The target is an ORF6C domain-containing protein from Lysinibacillus, possibly a single domain of it.

Target sequence: MPVLQQGECRRLRTAIGARIYQLTTIKGAQGPLYKALYSALKERYHVDSYSSIHPKDLQDAIRFVESWKG

Starting antibody Fv, with each chain numbered sequentially: VH: QVQLVQSGGEVKKPGASVKVSCKASGYTFTIRLISWVRQAPGQGLEWMGWIFTNNGITKYAQKVQGRVSMTIDTHTSTANMELRSLRSDDTAVYYCAKYSPVRDSSGNLISKSVWGQGTTVTVSS VL: DVVMTQSPLSLPVTLGQPASISCRSSQSLLDSDGNTYLSWFQQRPGQSPRRLIYKLSNRDSGVPDRFSGSGSGTDFTLKISRVEAEDVGVYYCMQTLKEAFTFGGGTKVEIK

A model of the two together, with the target as the first chain:
């Protein structure tokens, strides 16, 4: 099964970081939010790692991250 | 304008539990961290924990770990803090606070903290 | 937990004169993202606290510009350039770098 390539993983990680910084300006609260968002991605795409998401789902994953409320 | 309105003061006996509520109201919902802070009479501020309103992720201060539960009721926009197994040194004013940006009258996001009015909890035998 | 130490405990001030409050952390509050996660709060008598400064030197909206924050990774200062009567109260530093936030012990500002 095709999985995200290195550049695609970087694009998704960049979106994740940007969203977490939008959700709080407090550094101490970021760790739990990262953990929750990565878990939400794994559940949504039925994978054990975000890097195993199918490349066809990259844009959906980015949109999901950009609207993720926590 | 965002406001945090807390439940009324309570008098409790040692060993009991207390639940303090913190209702958010105002324009536009934003994703927020609600922090709980208490202040014993004549003492400084003590952080108790925080909760994210949208997903319920929490962190508790070590001193109250195991005795505190923080929850969110998204239907009523209410954060709740329950402290169990009360002791006399839990006597304090309990505050909820948010630090996330708020919207001004023009709809612009501005940096500002919002605090509840405080809830006095007195623990005495 | 990060220990936050404030000095002085009590600060008598003269109206119109500058005042400085010190805060020291047991470890650096400078993060790899370039931000220093130190906030200052004011609590006037009988009122809820309010935030004055976040991330070292950023004033919250509505906070007068006579309040300024500065410092390094472990040593921090809140300055009031010209003290006014409404500045009476207790000031607290707080770190938000770690998951468990911690306040300093407070500095009581009172008019001489």
């Amino acid at each position: 099964m095709p999985v995200l390539q290195q550049g695609e993983c970087r694009r998704l990680r960049t979106a994740i970081g940007a969203r977490i910084y939008q959700l709080t300006t407090i550094k101490g609260a970021q760790g739990p939010l990262y953990k929750a968002l990565y878990s939400a991605l794994k559940e949504r795409y039925h994978v054990d790692s975000y890097s195993s998401i199918h490349p066809k789902d990259l844009q959906d994953a980015i949109r999901f991250v950009e609207s993720w409320k926590g | 304008q965002v406001q945090l309105v807390q439940s009324g003061g309570e008098v409790k006996k040692p060993g009991a539990s207390v639940k303090v509520s913190c209702k958010a109201s105002g324009y536009t919902f934003t994703i927020r961290l609600i922090s709980w802070v208490r202040q014993a009479p004549g003492q400084g501020l003590e952080w108790m924990g925080w909760i994210f309103t949208n997903n319920g992720i929490t962190k508790y201060a070590q001193k109250v770990q195991g005795r505190v539960s923080m929850t969110i009721d998204t239907h009523t926009s209410t954060a709740n803090m329950e402290l169990r197994s009360l002791r006399s040194d839990d006597t304090a004013v309990y505050y909820c606070a948010k630090y996330s940006p708020v919207r001004d009258s023009s709809g612009n996001l501005i940096s500002k903290s919002v605090w509840g009015q405080g809830t006095t909890v007195t623990v005495s035998s | 937990d990060v220990v936050m130490t404030q000095s002085p405990l009590s600060l008598p001030v003269t109206l119109g004169q500058p005042a400085s409050i010190s805060c020291r952390s047991s470890q650096s509050l400078l993060d790899s993202d370039g931000n220093t996660y130190l906030s200052w709060f004011q609590q006037r008598p009988g009122q809820s606290p309010r935030r004055l400064i976040y991330k070292l030197s950023n004033r919250d909206s509505g906070v007068p510009d006579r309040f300024s924050g500065s410092g390094s990774g472990t040593d921090f200062t809140l300055k009031i350039s010209r003290v006014e009567a409404e500045d009476v109260g207790v000031y607290y530093c707080m770190q938000t770098l770690k998951e468990a936030f911690t306040f300093g012990g407070g500095t009581k500002v009172e008019i001489k």

All structures and binding effects described here come from computational prediction, not from measurement.

The first mutant combines heavy I31L with light E99D. In the starting design, which serves as the template, heavy Ile31 grazes target Leu23 and light Glu99 rests against target Pro32. Predicted binding is weakened relative to the template. The mutant cannot be placed reliably on the target, and although both substitutions are conservative, neither can be singled out as the cause.

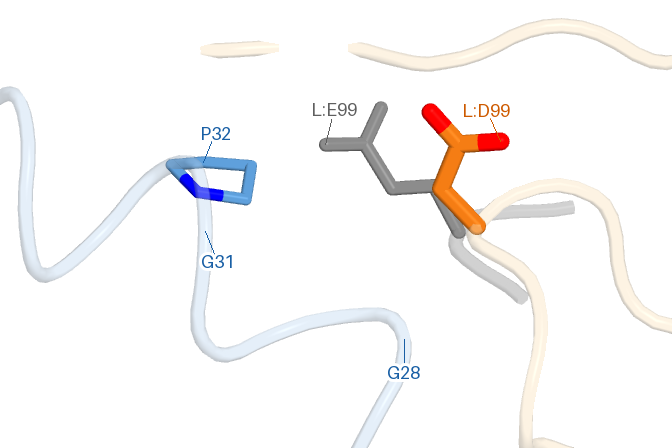
Light E99D near target Gly28, Gly31 and Pro32, with the old side chain gray, the new one orange and target residues blue. These views use one predicted model apiece and draw its polar contacts as dashes; a bond that most other predictions lack is treated as absent in the text.

Heavy F52M is paired with light L97V. Heavy Phe52 lies against target Thr24, Ala29 and Leu33, while light Leu97 contacts target Lys27 and forms a main-chain hydrogen bond with Gly28. Predicted affinity declines from that of the template. The pose is uncertain. Losing a flat ring and shortening a leucine could each loosen the packing.

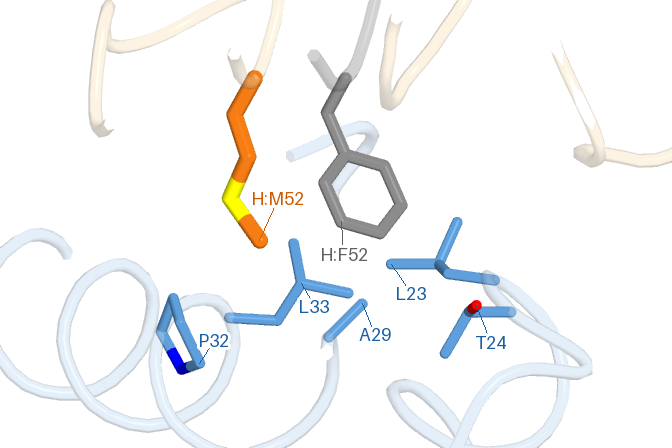
Heavy F52M with target Leu23, Thr24, Ala29, Pro32 and Leu33.

Heavy I31V trims a methyl group from the side chain at the edge of target Leu23. The computed verdict on binding is neutral. Val31 has no persistent target contact, and heavy Asn54 stops packing against target Lys69. Neither contact appears to contribute much.

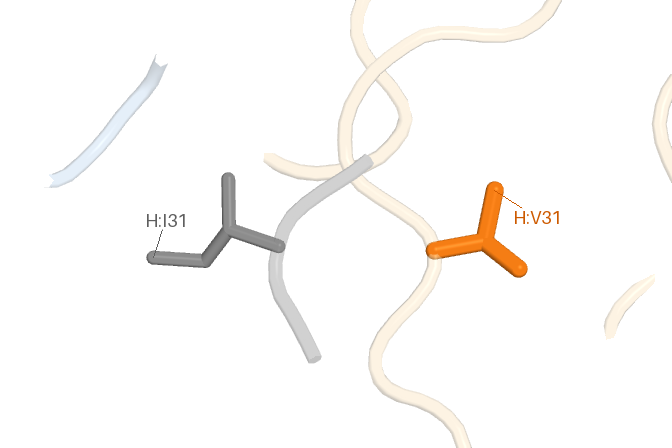
Heavy I31V, with the earlier binder laid onto the new pose and no target residue near enough to draw.

Heavy I57R puts a long, charged side chain in place of an isoleucine that leans on target Pro32. The predicted result is a loss of binding. No dependable pose emerges. Arginine may be a poor match for this nonpolar stretch of target helix.

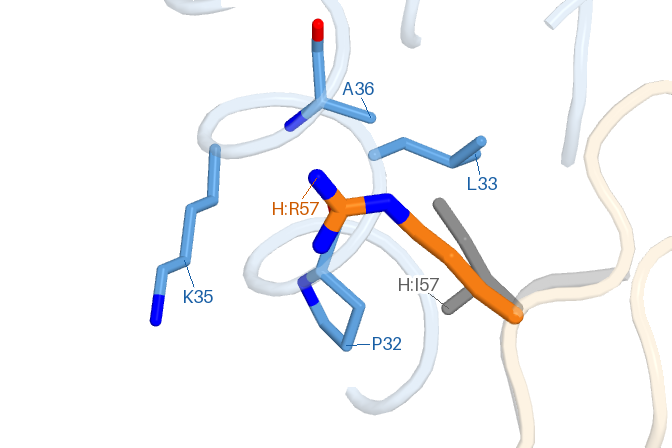
Heavy I57R, laid onto the earlier design's pose, beside target Pro32, Leu33, Lys35 and Ala36.

Light F101L removes a CDR-L3 ring that sits against target Ile26. This mutant is predicted to bind less tightly than the template. Leu101 still reaches Ile26, and light Asp33 gains a salt bridge to target Lys27, but heavy Trp50 loses target Pro32. The smaller side chain probably supports the surrounding packing less well.

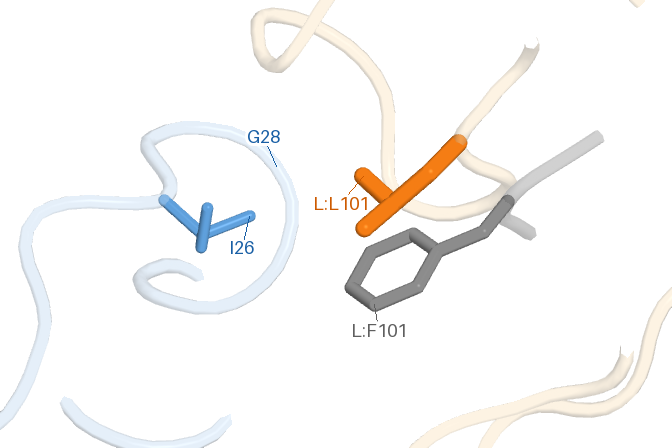
Light F101L with target Ile26 and Gly28.

Heavy F52Y adds a hydroxyl to the ring that contacts target Thr24, Ala29 and Leu33. The modelled interface is likely far worse than that of the template. The model settles on no clear binding mode, suggesting that this largely nonpolar site lacks either room or a polar partner for the hydroxyl.

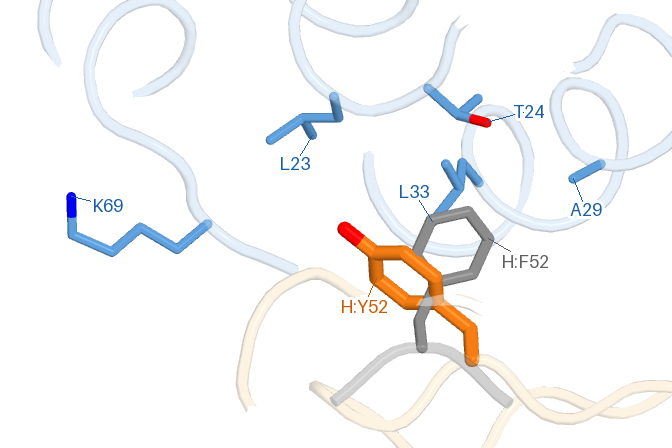
Heavy F52Y among target Leu23, Thr24, Ala29, Leu33 and Lys69.

Heavy I31N is combined with heavy N54G. Ile31 only brushes target Leu23, whereas Asn54 lies against target Lys69 and hydrogen-bonds to its backbone. Predicted binding improves, and this mutant becomes the template. Asn31 now packs against Leu23, while Gly54 keeps only a glancing contact with Lys69. Glycine may let CDR-H2 settle more comfortably despite the lost hydrogen bond, but the two contributions cannot be separated.

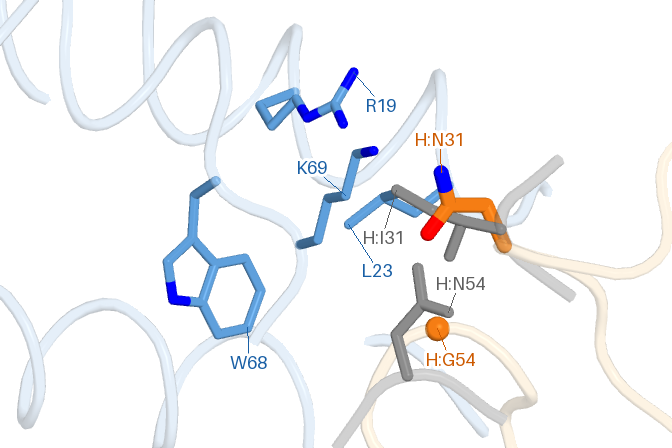
Heavy I31N and N54G with target Arg19, Leu23, Trp68 and Lys69.

Heavy F52L replaces the ring that, in the new template, bridges target Leu23 and Leu33. Computed affinity declines. Leu52 retains only target Leu33, and heavy Asn31 loses its packing against Leu23. Hydrophobicity alone seems insufficient here, and the size and shape of phenylalanine probably matter too.

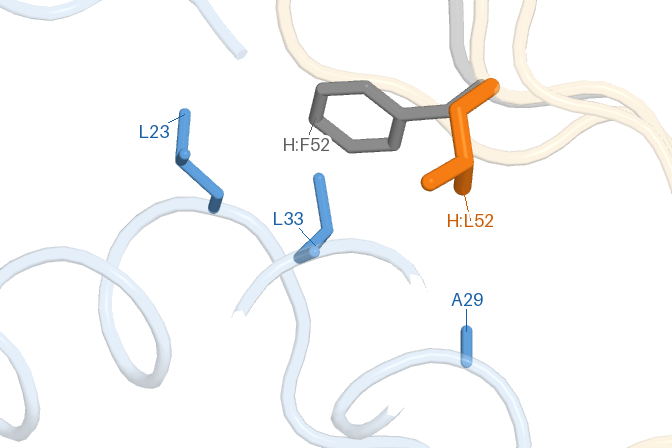
Heavy F52L with target Leu23, Ala29 and Leu33.

Light E99R reverses the charge of the residue resting on target Pro32. The predicted effect on binding is unfavorable. Arg99 finds no lasting contact and the pose shifts. Heavy Asn31 moves from target Leu23 to Gly70, heavy Arg32 hydrogen-bonds to the target Lys69 backbone, and heavy Leu33 meets target Ala29. These additions apparently fail to offset the separation of heavy Trp50 from target Ala29 and Pro32.

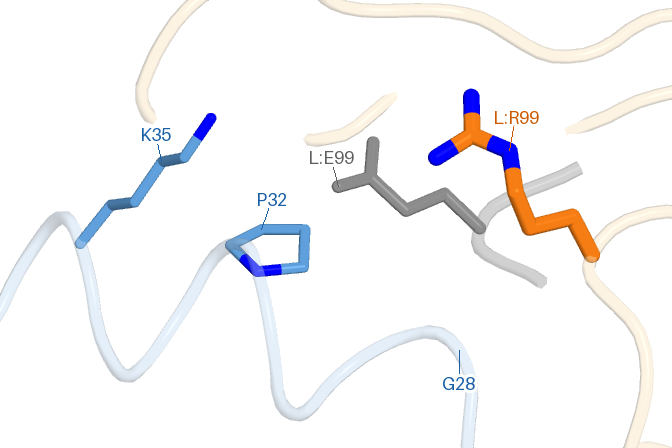
Light E99R near target Gly28, Pro32 and Lys35.

Light D31P and L97Y alter two residues that contact target Lys27. Asp31 forms a salt bridge with it, and Leu97 also makes the main-chain hydrogen bond to target Gly28. The prediction is a large loss of binding. No reliable pose is found. Proline cannot form the salt bridge and may distort CDR-L1, although the tyrosine could also contribute.

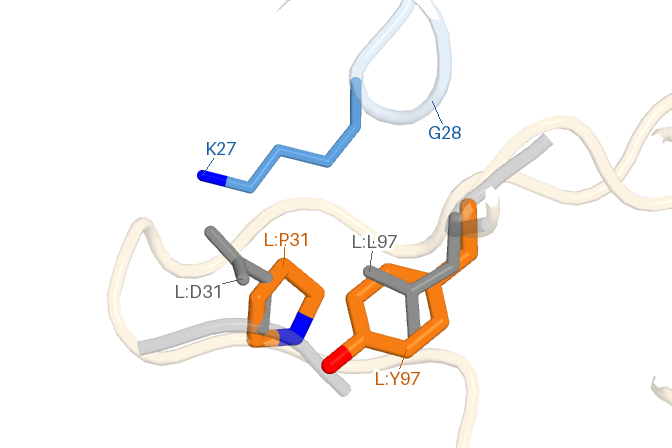
Light L97Y and D31P with target Lys27 and Gly28.

Heavy L33F is paired with light L97N. Heavy Leu33 just reaches target Ala29, and light Leu97 contacts target Lys27 and Gly28. This mutant is expected to bind far less tightly than the template. Its placement is unresolved. The ring may crowd the target surface, or asparagine may offer too little nonpolar surface to the lysine.

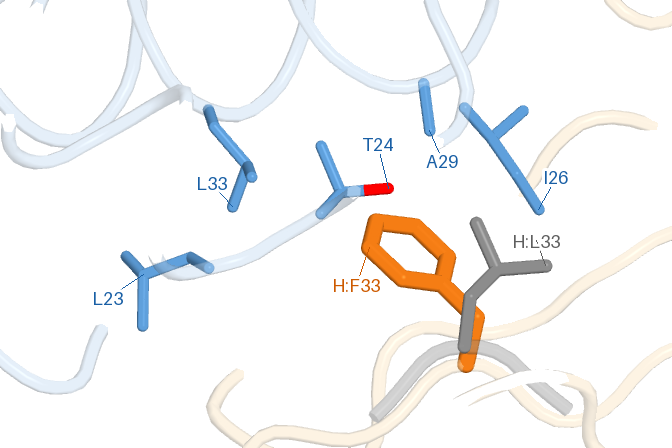
Heavy L33F among target Leu23, Thr24, Ile26, Ala29 and Leu33.

Heavy F52P and light D31R replace, respectively, the ring spanning target Leu23 and Leu33 and the salt-bridge partner of target Lys27. The predicted interface is likely far worse than the template's. The complex has no well-defined pose. Proline gives up the aromatic packing and arginine sets a positive charge near the lysine, so either could be responsible.

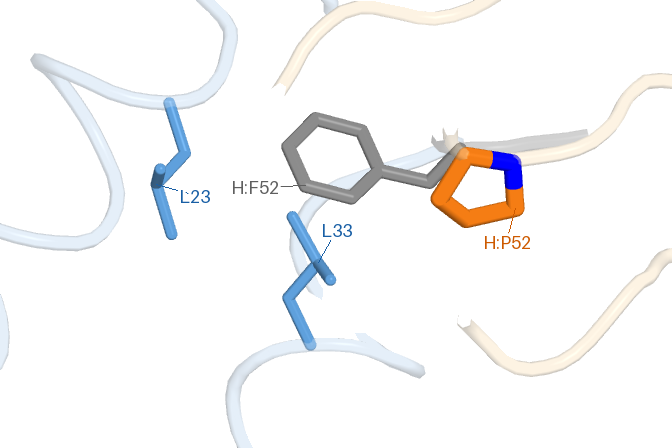
Heavy F52P, laid onto the earlier design's pose, with target Leu23 and Leu33.

Light L97F introduces a ring where leucine contacts target Lys27 and hydrogen-bonds to Gly28 through the main chain. Predicted binding improves, and the substitution is carried into the template. Phe97 keeps the Lys27 contact, although the Gly28 hydrogen bond is no longer seen at this position. The ring may cover the lysine's aliphatic stem more fully. Tyrosine was tested only alongside D31P, so its earlier result does not argue against a ring here.

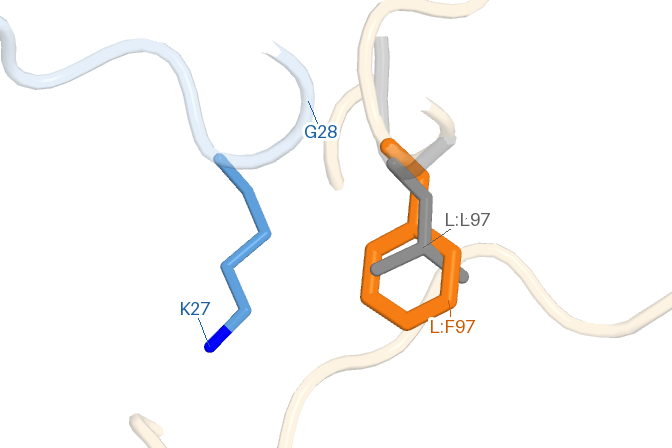
Light L97F with target Lys27 and Gly28.

Heavy S100D changes a CDR-H3 serine that has no consistent contact with the target. Computed affinity improves over the template, and this substitution is also kept. Asp100 hydrogen-bonds to target Thr24 and Thr25, including the Thr25 backbone, and packs against Thr24. Heavy Leu33 also closes onto target Ile26 and Ala29. The carboxylate probably reaches hydrogen-bond donors in this loop that are too distant for serine.

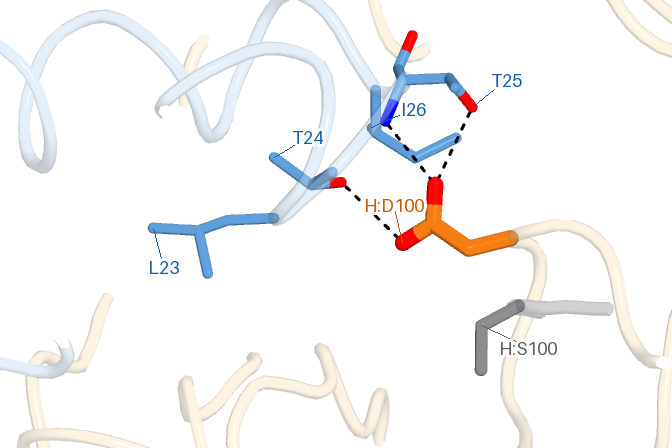
Heavy S100D with target Leu23, Thr24, Thr25 and Ile26.

Light E99Y is combined with light F101Y. Glu99 lies against target Pro32, and Phe101 against target Ile26 and Gly28. The computed verdict is strongly unfavorable. Tyr99 merely skims Gly28, and Tyr101 keeps only Ile26. Heavy Leu33 loses Ile26, and heavy Asn55 loses a hydrogen bond to the target Lys69 backbone. The added bulk in CDR-L3 may unseat the heavy chain, though the share of each tyrosine is unknown.

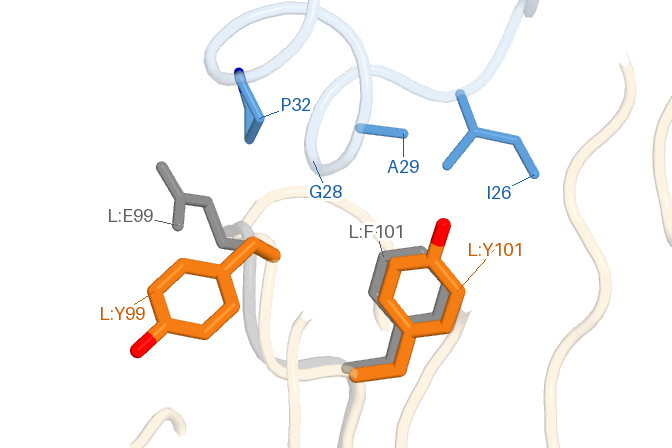
Light F101Y and E99Y with target Ile26, Gly28, Ala29 and Pro32.

Heavy N31D puts a negative charge on a residue that contacts target Leu23 and Lys69. The prediction is essentially no change in binding, and Asn31 is retained. Asp31 touches Leu23 only lightly and forms no salt bridge with Lys69. Together with the valine result, this suggests a fairly tolerant position.

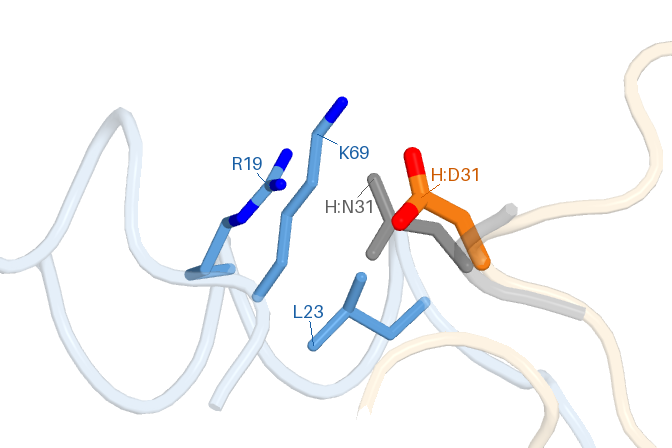
Heavy N31D near target Arg19, Leu23 and Lys69.

Heavy I57G removes a side chain that now makes only light contact with target Pro32, Leu33 and Ala36. This mutant is predicted to bind less tightly than the template. Gly57 has no stable contact and the pose shifts. Heavy Asn31 trades target Leu23 and Lys69 for Trp68 and Gly70, heavy Thr28 meets Lys69, and heavy Trp50 loses target Ala29. Since arginine also fares worse here, isoleucine may help position the antibody on the helix.

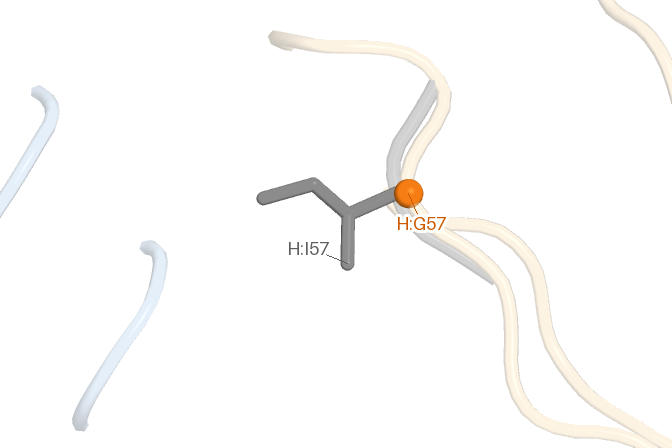
Heavy I57G, with the earlier binder laid onto the new pose and no target residue near enough to draw.

The best design carries heavy I31N, N54G and S100D together with light L97F. It is predicted to bind far better than the starting antibody, and its interface is modelled with confidence.

Final sequence: VH: QVQLVQSGGEVKKPGASVKVSCKASGYTFTNRLISWVRQAPGQGLEWMGWIFTGNGITKYAQKVQGRVSMTIDTHTSTANMELRSLRSDDTAVYYCAKYDPVRDSSGNLISKSVWGQGTTVTVSS VL: DVVMTQSPLSLPVTLGQPASISCRSSQSLLDSDGNTYLSWFQQRPGQSPRRLIYKLSNRDSGVPDRFSGSGSGTDFTLKISRVEAEDVGVYYCMQTFKEAFTFGGGTKVEIK

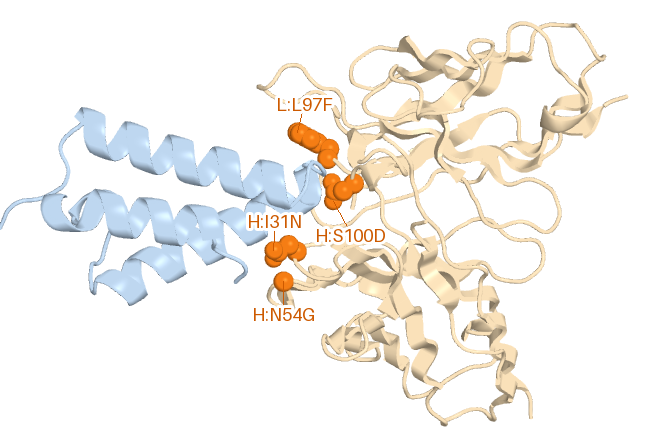
The final complex, with the target pale blue, the binder pale orange and side chains that differ from the start shown as orange spheres.

The predictions favor a binder that surrounds the target segment from Leu23 to Leu33 with closely fitted nonpolar side chains and a few well-placed polar groups. Heavy Phe52 covers target Leu23 and Leu33, and heavy Trp50 covers Ala29 and Pro32, with heavy Ile57 and light Glu99 at the Pro32 edge. Target Ile26 is enclosed by heavy Leu33 and Tyr99 and light Thr96 and Phe101.

At target Thr24 and Thr25, the models favor a carboxylate from heavy position 100. Target Lys27 is best served by a salt bridge from light Asp31 and aromatic packing from light Tyr37 and Phe97. Light Thr96 and heavy Asn55 hydrogen-bond to the target backbone at Gly28 and Lys69, respectively. Heavy position 31 accepts several modest-sized residues, and glycine at heavy 54 is favored in combination with Asn31.

The predictions disfavor tyrosine or leucine at heavy 52, leucine at light 101, arginine or glycine at heavy 57, and arginine at light 99. Replacing light Asp31 or enlarging heavy Leu33 also looks risky, although these changes were tested only in double mutants. New contacts elsewhere do not appear to compensate when heavy Trp50 is displaced from the target helix.